Designing a minibinder against a Verrucomicrobiota response regulator receiver protein

The target is a response regulator receiver protein from Verrucomicrobiota, and the sequence used may be just one domain of it.

Target sequence: MRNRRCQILVAEDDDNDALLLTRAFEKSGLEHSISRVADGQEAVDYLAGMTPFLDRTLFPLPDLLLLDLKMPRMGGFEVLAWLGNRPDLQLLPVVVLSSSSLPEDIAKARELGARDYKVKPVEFADLVRLVQHLHSCYLGPEPEFALPTPSLIGSSDAPSPKFNGG

Starting binder, 72 residues in three helices: MSERERRERLIREIEAEIRYLERALSDPRYRELYERRNRRFWGDPDAVEKVLRMIERQIEYLKRELERVRRQ

Here is the predicted structure of the unmutated complex.
């Protein structure tokens, strides 16, 4: 079965990274609509339907938010915190896509409600594979079960290492 | 920016948020989206109604905050 067209919002301030991501979706043969905002304030304005993003035929409600951490005016952590206070956005999956592999950044993003955290790959071929994976998890045919929250080791036991095992 | 201008901006922001949330309750495209997200990611039969109820409560809160700010 061919996958339905989905609406993806990308919050990314680097024009080159945004272009590469778009090209990775095209290379994958996946027909999705991609909207881009260039900073966290624009992301919030888009998601809240503020001017100029009021018209949802021009600025569709997203099925998935891909969120960079480092952006001007408002960073990705601030966007995640803001999302936590929006009842209308509680069911929106948010995947952080960042150059940082620091365990504290991964842990903070997940604590603030990110569904997943992916480190930006260096090579374009790896970005294509990442996009295919994101499609499978978030944009393809509906699975029979909800996607699991990424697990933290030892929910009730002694402190566990907070490393991203990939 | 003066205190008056800051307060007027806050009033406009609260009003805009109320309008957006009211649209989220009335436009069936939002309910369809919440149902799709729930089926795919949450699988909770009460999730969409819970979201709609939380939106209603947030609107009520914002309307009370709007009145409080306007009185000052």
């Amino acid at each position: 079965m061919r996958n339905r067209r989905c609406q993806i919002l990308v919050a990314e301030d680097d024009d080159n990274d945004a272009l590469l991501l778009t090209r990775a979706f095209e290379k994958s043969g996946l027909e999705h609509s991609i909207s881009r905002v260039a900073d966290g304030q624009e992301a919030v304005d888009y998601l809240a339907g503020m001017t100029p993003f009021l018209d949802r035929t021009l600025f569709p409600l997203p099925d998935l938010l891909l969120l960079d951490l480092k952006m001007p005016r408002m960073g990705g952590f601030e966007v995640l915190a803001w999302l936590g206070n929006r009842p209308d956005l509680q069911l929106l999956p948010v995947v952080v896509l960042s150059s940082s592999s620091l365990p504290e950044d991964i842990a903070k993003a997940r604590e603030l409600g990110a569904r997943d955290y992916k480190v930006k790959p260096v090579e374009f071929a790896d970005l294509v594979r990442l996009v295919q994976h994101l499609h499978s998890c978030y944009l393809g045919p509906e699975p029979e079960f909800a996607l699991p929250t990424p697990s933290l080791i030892g929910s009730s036991d002694a402190p566990s290492p907070k490393f991203n095992g990939g | 920016m003066s205190e008056r201008e800051r307060r007027e901006r806050l009033i406009r922001e609260i009003e805009a948020e109320i309008r957006y949330l009211e649209r989220a309750l009335s436009d069936p495209r939002y309910r369809e989206l919440y149902e799709r997200r729930n089926r795919r990611f949450w699988g909770d039969p009460d999730a969409v109604e819970k979201v709609l109820r939380m939106i209603e409560r947030q609107i009520e809160y914002l309307k009370r905050e709007l009145e409080r700010v306007r009185r000052q």

The site consists mostly of loops. It includes target R56 and L61–D63, the stretch from R86 to P93, and a helix end at Y138 and L139 leading on to E142. All structures and outcomes here are computed, not measured, with each variant judged by how a structure prediction model rates its interface. Every variant makes one change to the parent sequence, the best design up to that point.

Variant 1. Binder F41, in helix 2, lies against target P93, R115 and Y138, and its backbone hydrogen-bonds to R115. What does F41P do? Prediction: The variant ranks far worse, and the model cannot place it reliably. Proline removes the aromatic ring and the backbone NH, so it probably costs both packing and helix geometry.

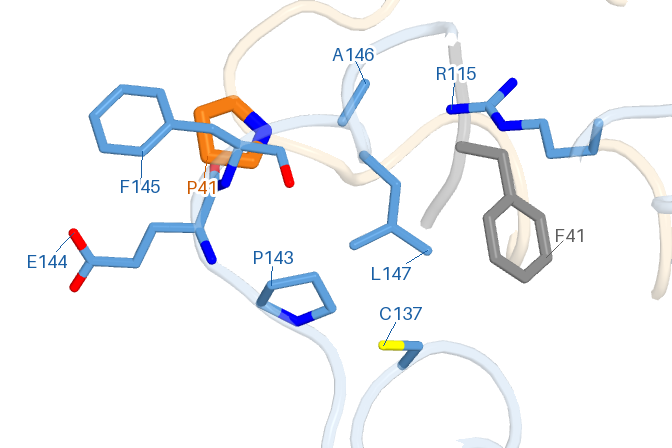
F41P near target R115, C137 and P143–L147, designs superimposed, with the old side chain gray, the new one orange and target residues blue. These views use one predicted model apiece and draw its polar contacts as dashes; the text goes by what most predictions agree on, which may be fewer bonds.

Variant 2. Binder I55, in helix 3, rests on target P87 and D88. How does I55V fare? Prediction: Binding is expected to be weaker, so isoleucine stays. Valine touches the same residues, while binder Y34 gains a hydrogen bond to the target D88 backbone and binder R23 comes near the like-charged target R56. With one carbon fewer, valine may fill the space less well.

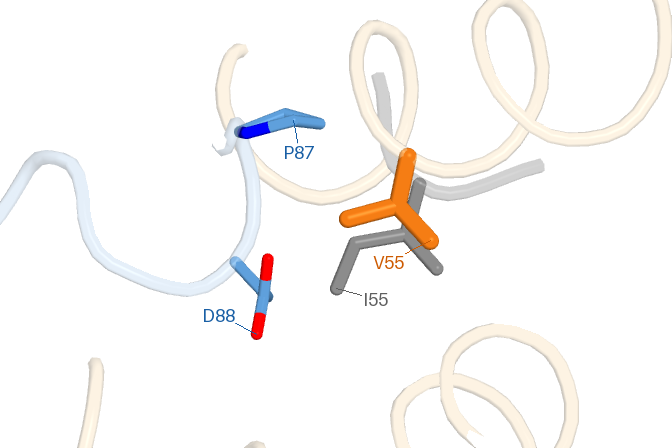
I55V beside target P87 and D88.

Variant 3. Binder V51, in helix 3, contacts target L91. What follows from V51W? Prediction: By the model, this variant is far less likely to bind, and no dependable complex emerges. The large indole ring probably cannot fit where valine meets the target loop.

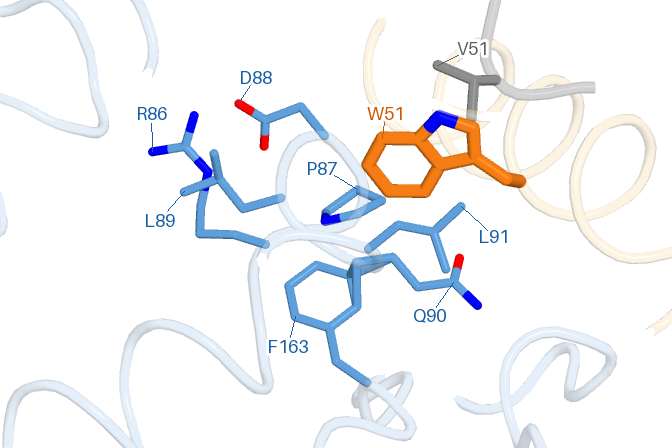
V51W with target R86–L91 and F163.

Variant 4. Binder R36, in helix 2, forms a salt bridge with target D63 but also sits near the positive target R4. What is the effect of R36A? Prediction: The change is expected to reduce affinity and is dropped. The binder shifts, A36 only grazes target E142, and binder R40 gains a hydrogen bond to the target S136 backbone. The salt bridge seems to be worth more than any relief from repulsion.

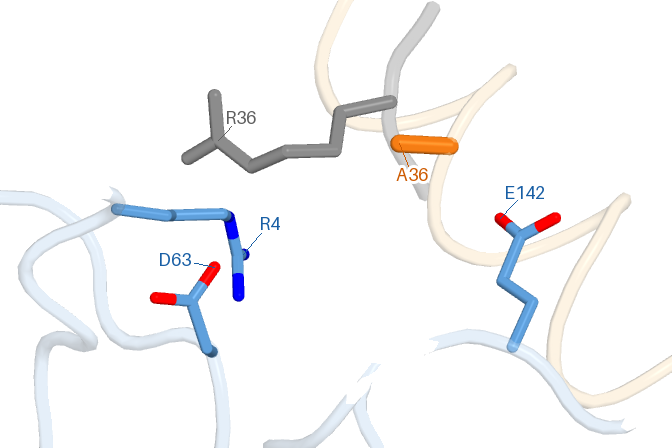
R36A with target R4, D63 and E142.

Variant 5. Binder I55 meets target P87 and D88 with a purely nonpolar side chain. How does I55N compare? Prediction: It ranks far worse, with no trustworthy binding arrangement. Asparagine's polar amide is likely a poor partner for the proline ring and costly to shield from water.

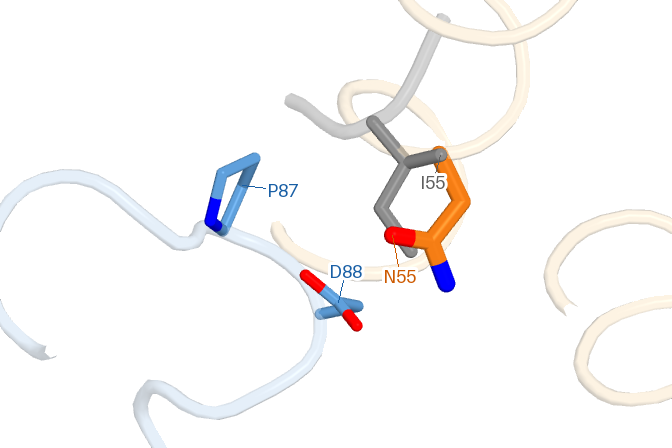
I55N beside target P87 and D88.

Variant 6. Binder R40, in helix 2, hydrogen-bonds to the backbone of target Y138, G140 and P141 and leans on Y138 and L139. What happens with R40E? Prediction: The change is predicted to be very harmful, leaving the complex uncertain. Glutamate cannot donate hydrogen bonds to backbone carbonyls, and it may also repel target E142.

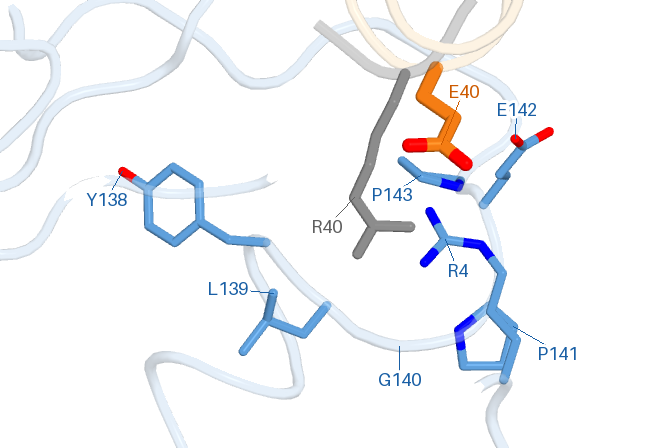
R40E near target R4 and Y138–P143, designs superimposed.

Variant 7. The same binder arginine combines backbone hydrogen bonds with packing against target Y138 and L139. Where does R40I rank? Prediction: Far worse than the parent sequence, and the model finds no convincing fit. Since a neutral residue fares poorly too, the loss of arginine's reach and donor groups could explain both results.

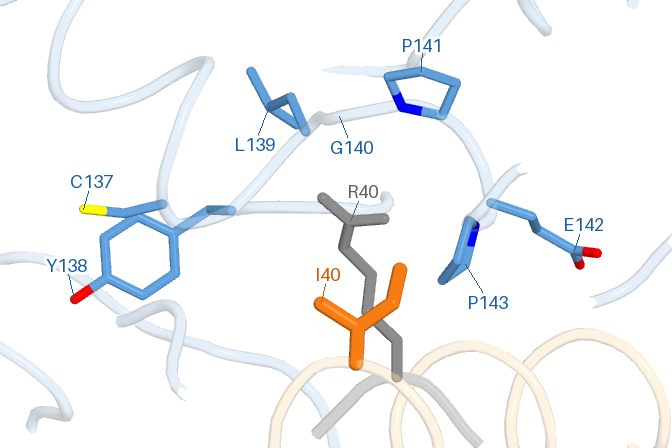
R40I with target C137–P143.

Variant 8. Binder Y20, in helix 1, lies on target A48, G49 and R56, hydrogen-bonding to R56 and the L47 backbone. What does Y20S do? Prediction: The variant ranks far better and becomes the parent sequence. The binder repositions, with S20 touching target A48 and hydrogen-bonding to its backbone and to target R86. Binder L21 now reaches target R86 and P87, and binder R23 bonds to the target L54 backbone. Despite its contacts, the bulky tyrosine may have kept helix 1 from settling into this position.

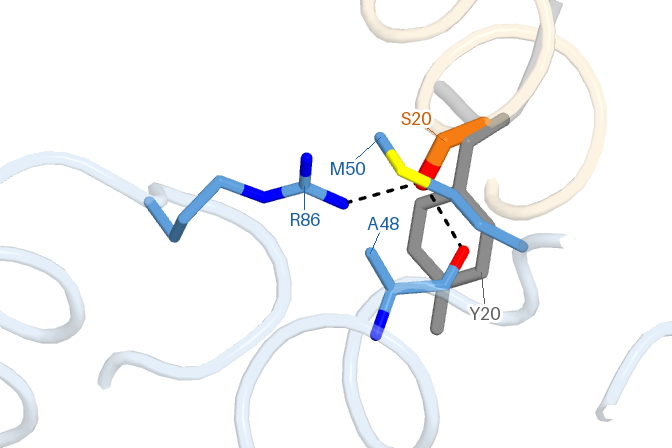
Y20S with target A48, M50 and R86, designs superimposed.

Variant 9. Binder L33, in helix 2, sits against target L61. How does L33A fare? Prediction: Binding is expected to be stronger, and the change joins Y20S in the parent sequence. Alanine still touches target L61, while binder A24 gains contact with target D88 and binder Y30 with target R56. Hydrogen bonds from binder Y34 to the target D88 backbone and from the binder F41 backbone to target R115 disappear. A smaller side chain plausibly lets the neighboring surfaces draw together.

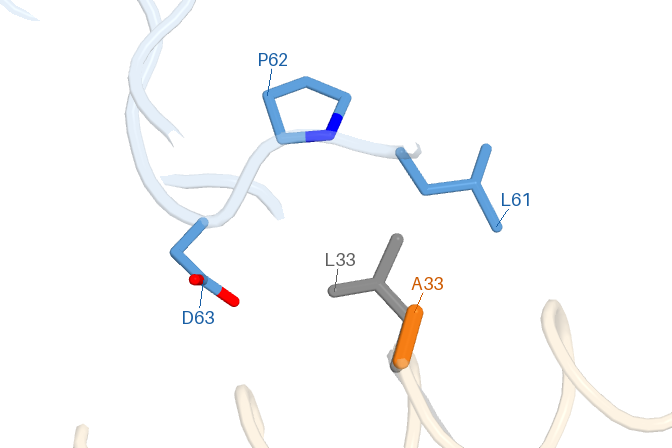
L33A with target L61, P62 and D63.

Variant 10. Binder F41 now rests on target P93 and Y138. What comes of F41Y? Prediction: The change is predicted to be harmless but brings no clear gain, so phenylalanine stays. Tyrosine keeps both contacts and adds hydrogen bonds to the backbone of target D63 and Y138, while binder R40 touches target E142. The new bonds may only repay the cost of taking a hydroxyl out of water.

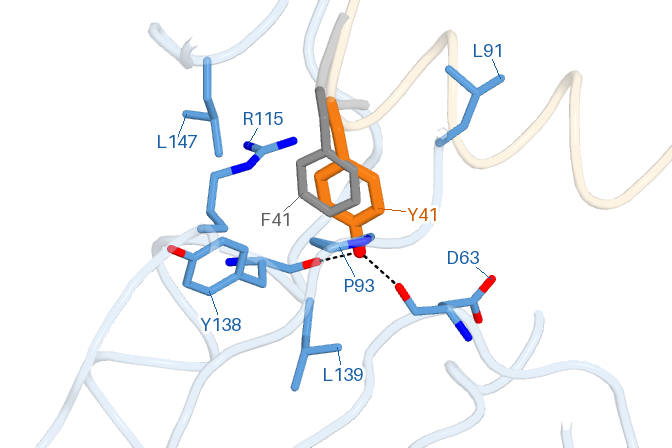
F41Y among target D63, L91, P93, R115, Y138, L139 and L147.

Variant 11. Binder R39, in helix 2, lies along target E142 and forms a salt bridge with it. What is the effect of R39H? Prediction: The variant is far less likely to bind, according to the model, which gives it no reliable placement. Histidine is shorter and mostly uncharged at neutral pH, so it probably cannot maintain the ion pair.

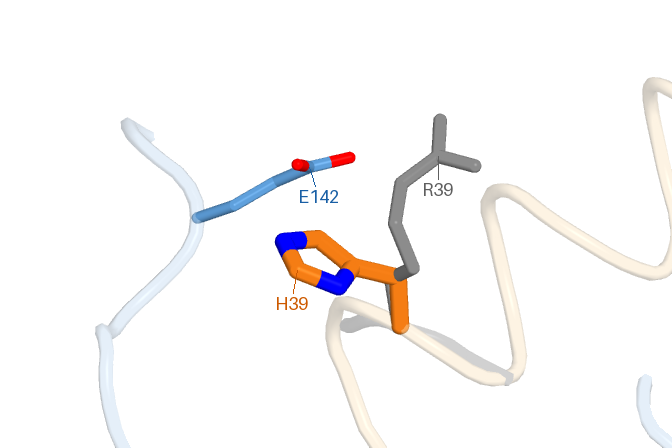
R39H near target E142, designs superimposed.

Variant 12. Binder A33 touches target L61 in the parent sequence. How does A33Y compare? Prediction: Predicted binding is much weaker, and alanine stays. Tyrosine contacts target L61 and P62 and hydrogen-bonds to the P62 backbone, but the binder moves. Binder R37 trades its bond to that backbone for one to target D63 and leaves target L92, while binder L21 leaves target P87. New helix 1 contacts with target M50 and R86 apparently do not compensate. The order of alanine, then leucine, then tyrosine suggests that space here is tight.

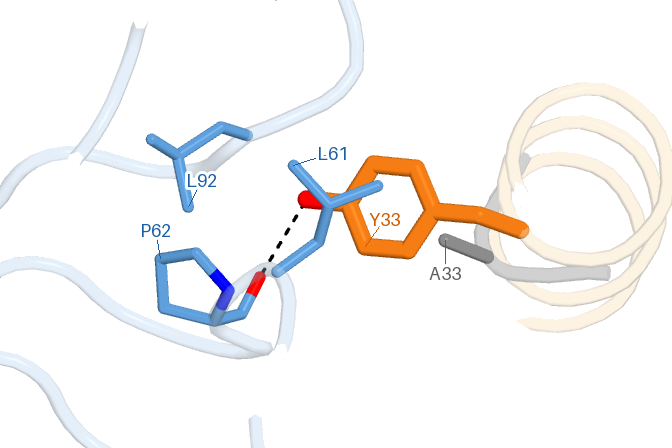
A33Y with target L61, P62 and L92.

Variant 13. Binder R37, in helix 2, hydrogen-bonds to the target P62 backbone and runs across target L91 and L92. What does R37K do? Prediction: It ranks far worse, and the model cannot settle on a complex. Lysine keeps the charge, so arginine's length and flat, hydrogen-bonding tip are probably what suit this spot.

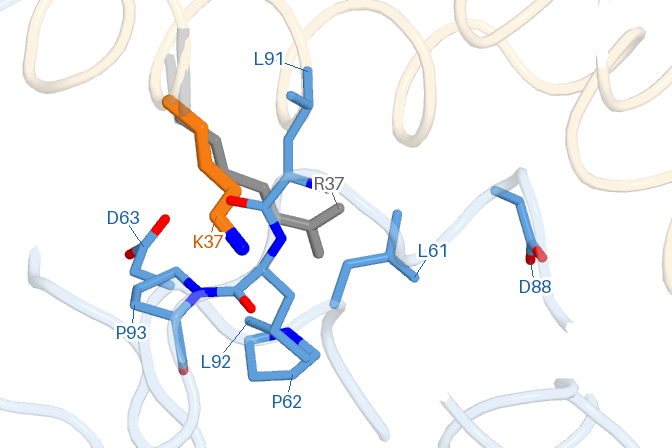
R37K near target L61–D63, D88 and L91–P93, designs superimposed.

Variant 14. Binder L21, in helix 1, nestles against target R86, P87 and D88. What follows from L21I? Prediction: The change is expected to reduce affinity sharply, with the binder's position left in doubt. Isoleucine has the same size but branches nearer the backbone, which may spoil the fit against this loop.

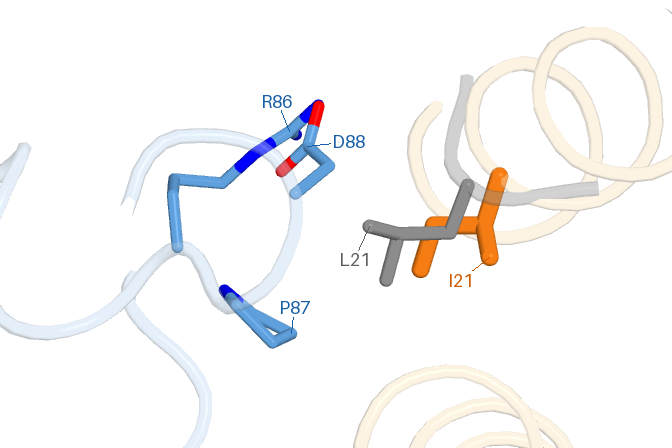
L21I near target R86, P87 and D88, designs superimposed.

Variant 15. Binder I55 still contacts target P87 and D88. How does I55L fare? Prediction: This variant ranks far worse and yields no credible complex. Nonpolar character alone seems insufficient. Valine, which shares isoleucine's branch point, lost less in the earlier parent sequence, hinting that shape matters here.

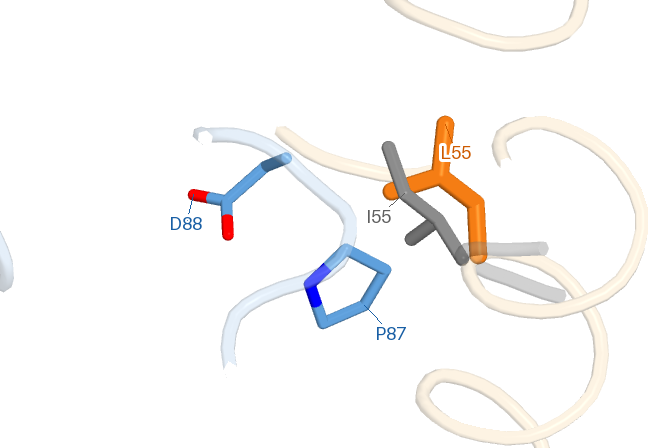
I55L beside target P87 and D88.

Variant 16. Binder R23, in helix 1, hydrogen-bonds to the target L54 backbone and sits near the like-charged target R56. What happens with R23E? Prediction: The change is predicted to be harmful and is not kept. Glutamate makes no lasting target contact, even with R56. Binder R29 now touches that arginine, while binder A33 loses target L61. The backbone hydrogen bond appears more useful than a complementary charge.

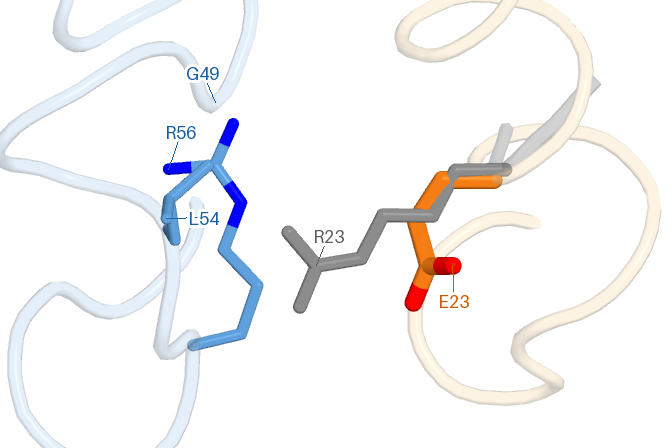
R23E with target G49, L54 and R56.

Variant 17. Binder D44, in the loop after helix 2, only brushes target T149. Where does D44Q rank? Prediction: Far worse, with no dependable placement on the target. The contacts do not explain this. Aspartate may help shape the binder's own loop or cap the next helix.

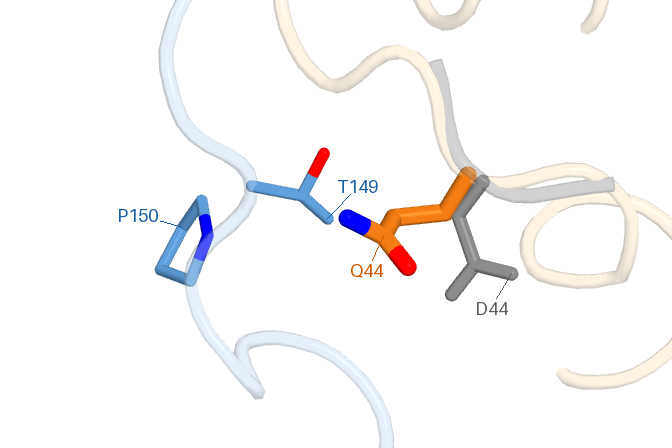
D44Q near target T149 and P150, designs superimposed.

Variant 18. Binder F41 presents its ring to target P93 and Y138. What is the effect of F41I? Prediction: The model makes binding much less likely, so phenylalanine stays. Isoleucine touches both residues, but the binder shifts, and its S20, L21 and A24 lose their packing on target A48, P87 and D88, respectively. A flat aromatic ring, which tyrosine also supplies, may hold the whole binder in register.

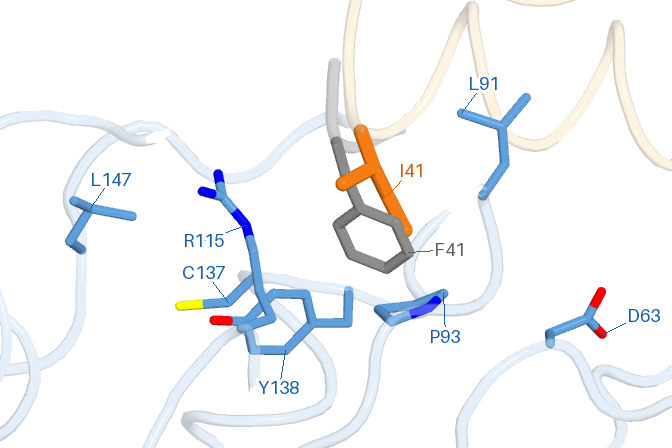
F41I among target D63, L91, P93, R115, C137, Y138 and L147.

The best design overall is variant 9, carrying Y20S and L33A. It ranks far better than the starting binder, and the model is confident in its interface.

Final sequence: MSERERRERLIREIEAEIRSLERALSDPRYREAYERRNRRFWGDPDAVEKVLRMIERQIEYLKRELERVRRQ

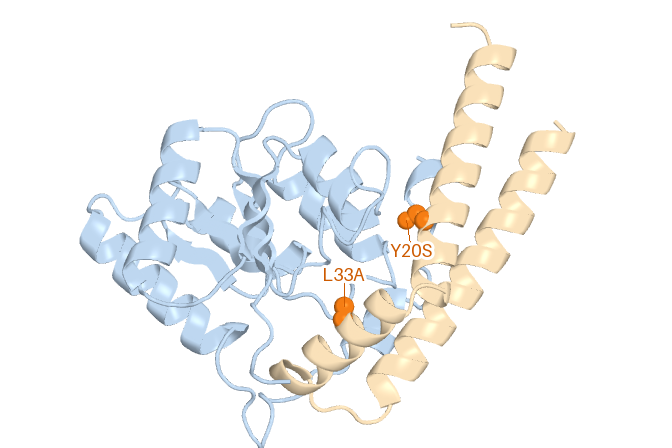
The final complex, with the target pale blue, the binder pale orange and the changed side chains S20 and A33 as orange spheres.

The predictions favor a binder that fits closely around the target's R86–P93 stretch. That means leucine at binder position 21 and isoleucine at 55 against target P87 and D88, valine rather than tryptophan at 51 against target L91, and phenylalanine or tyrosine at 41 against target P93 and Y138. Small residues are preferred at two positions: serine at 20, beside target A48 and R86, and alanine at 33, beside target L61.

The model also favors arginine at binder positions 36 and 39, for salt bridges to target D63 and E142, and at 23, 37 and 40, for hydrogen bonds to the target backbone at L54, P62 and G140. Aspartate is best retained at 44, though the reason is unclear.

The predictions argue against bulk at binder positions 20, 33 and 51, nonaromatic residues at 41, and replacing these arginines, even where a like charge lies nearby. They also caution against assuming that similar residues are interchangeable, since exchanging leucine and isoleucine at 21 or 55, or putting lysine at 37, is expected to weaken binding greatly.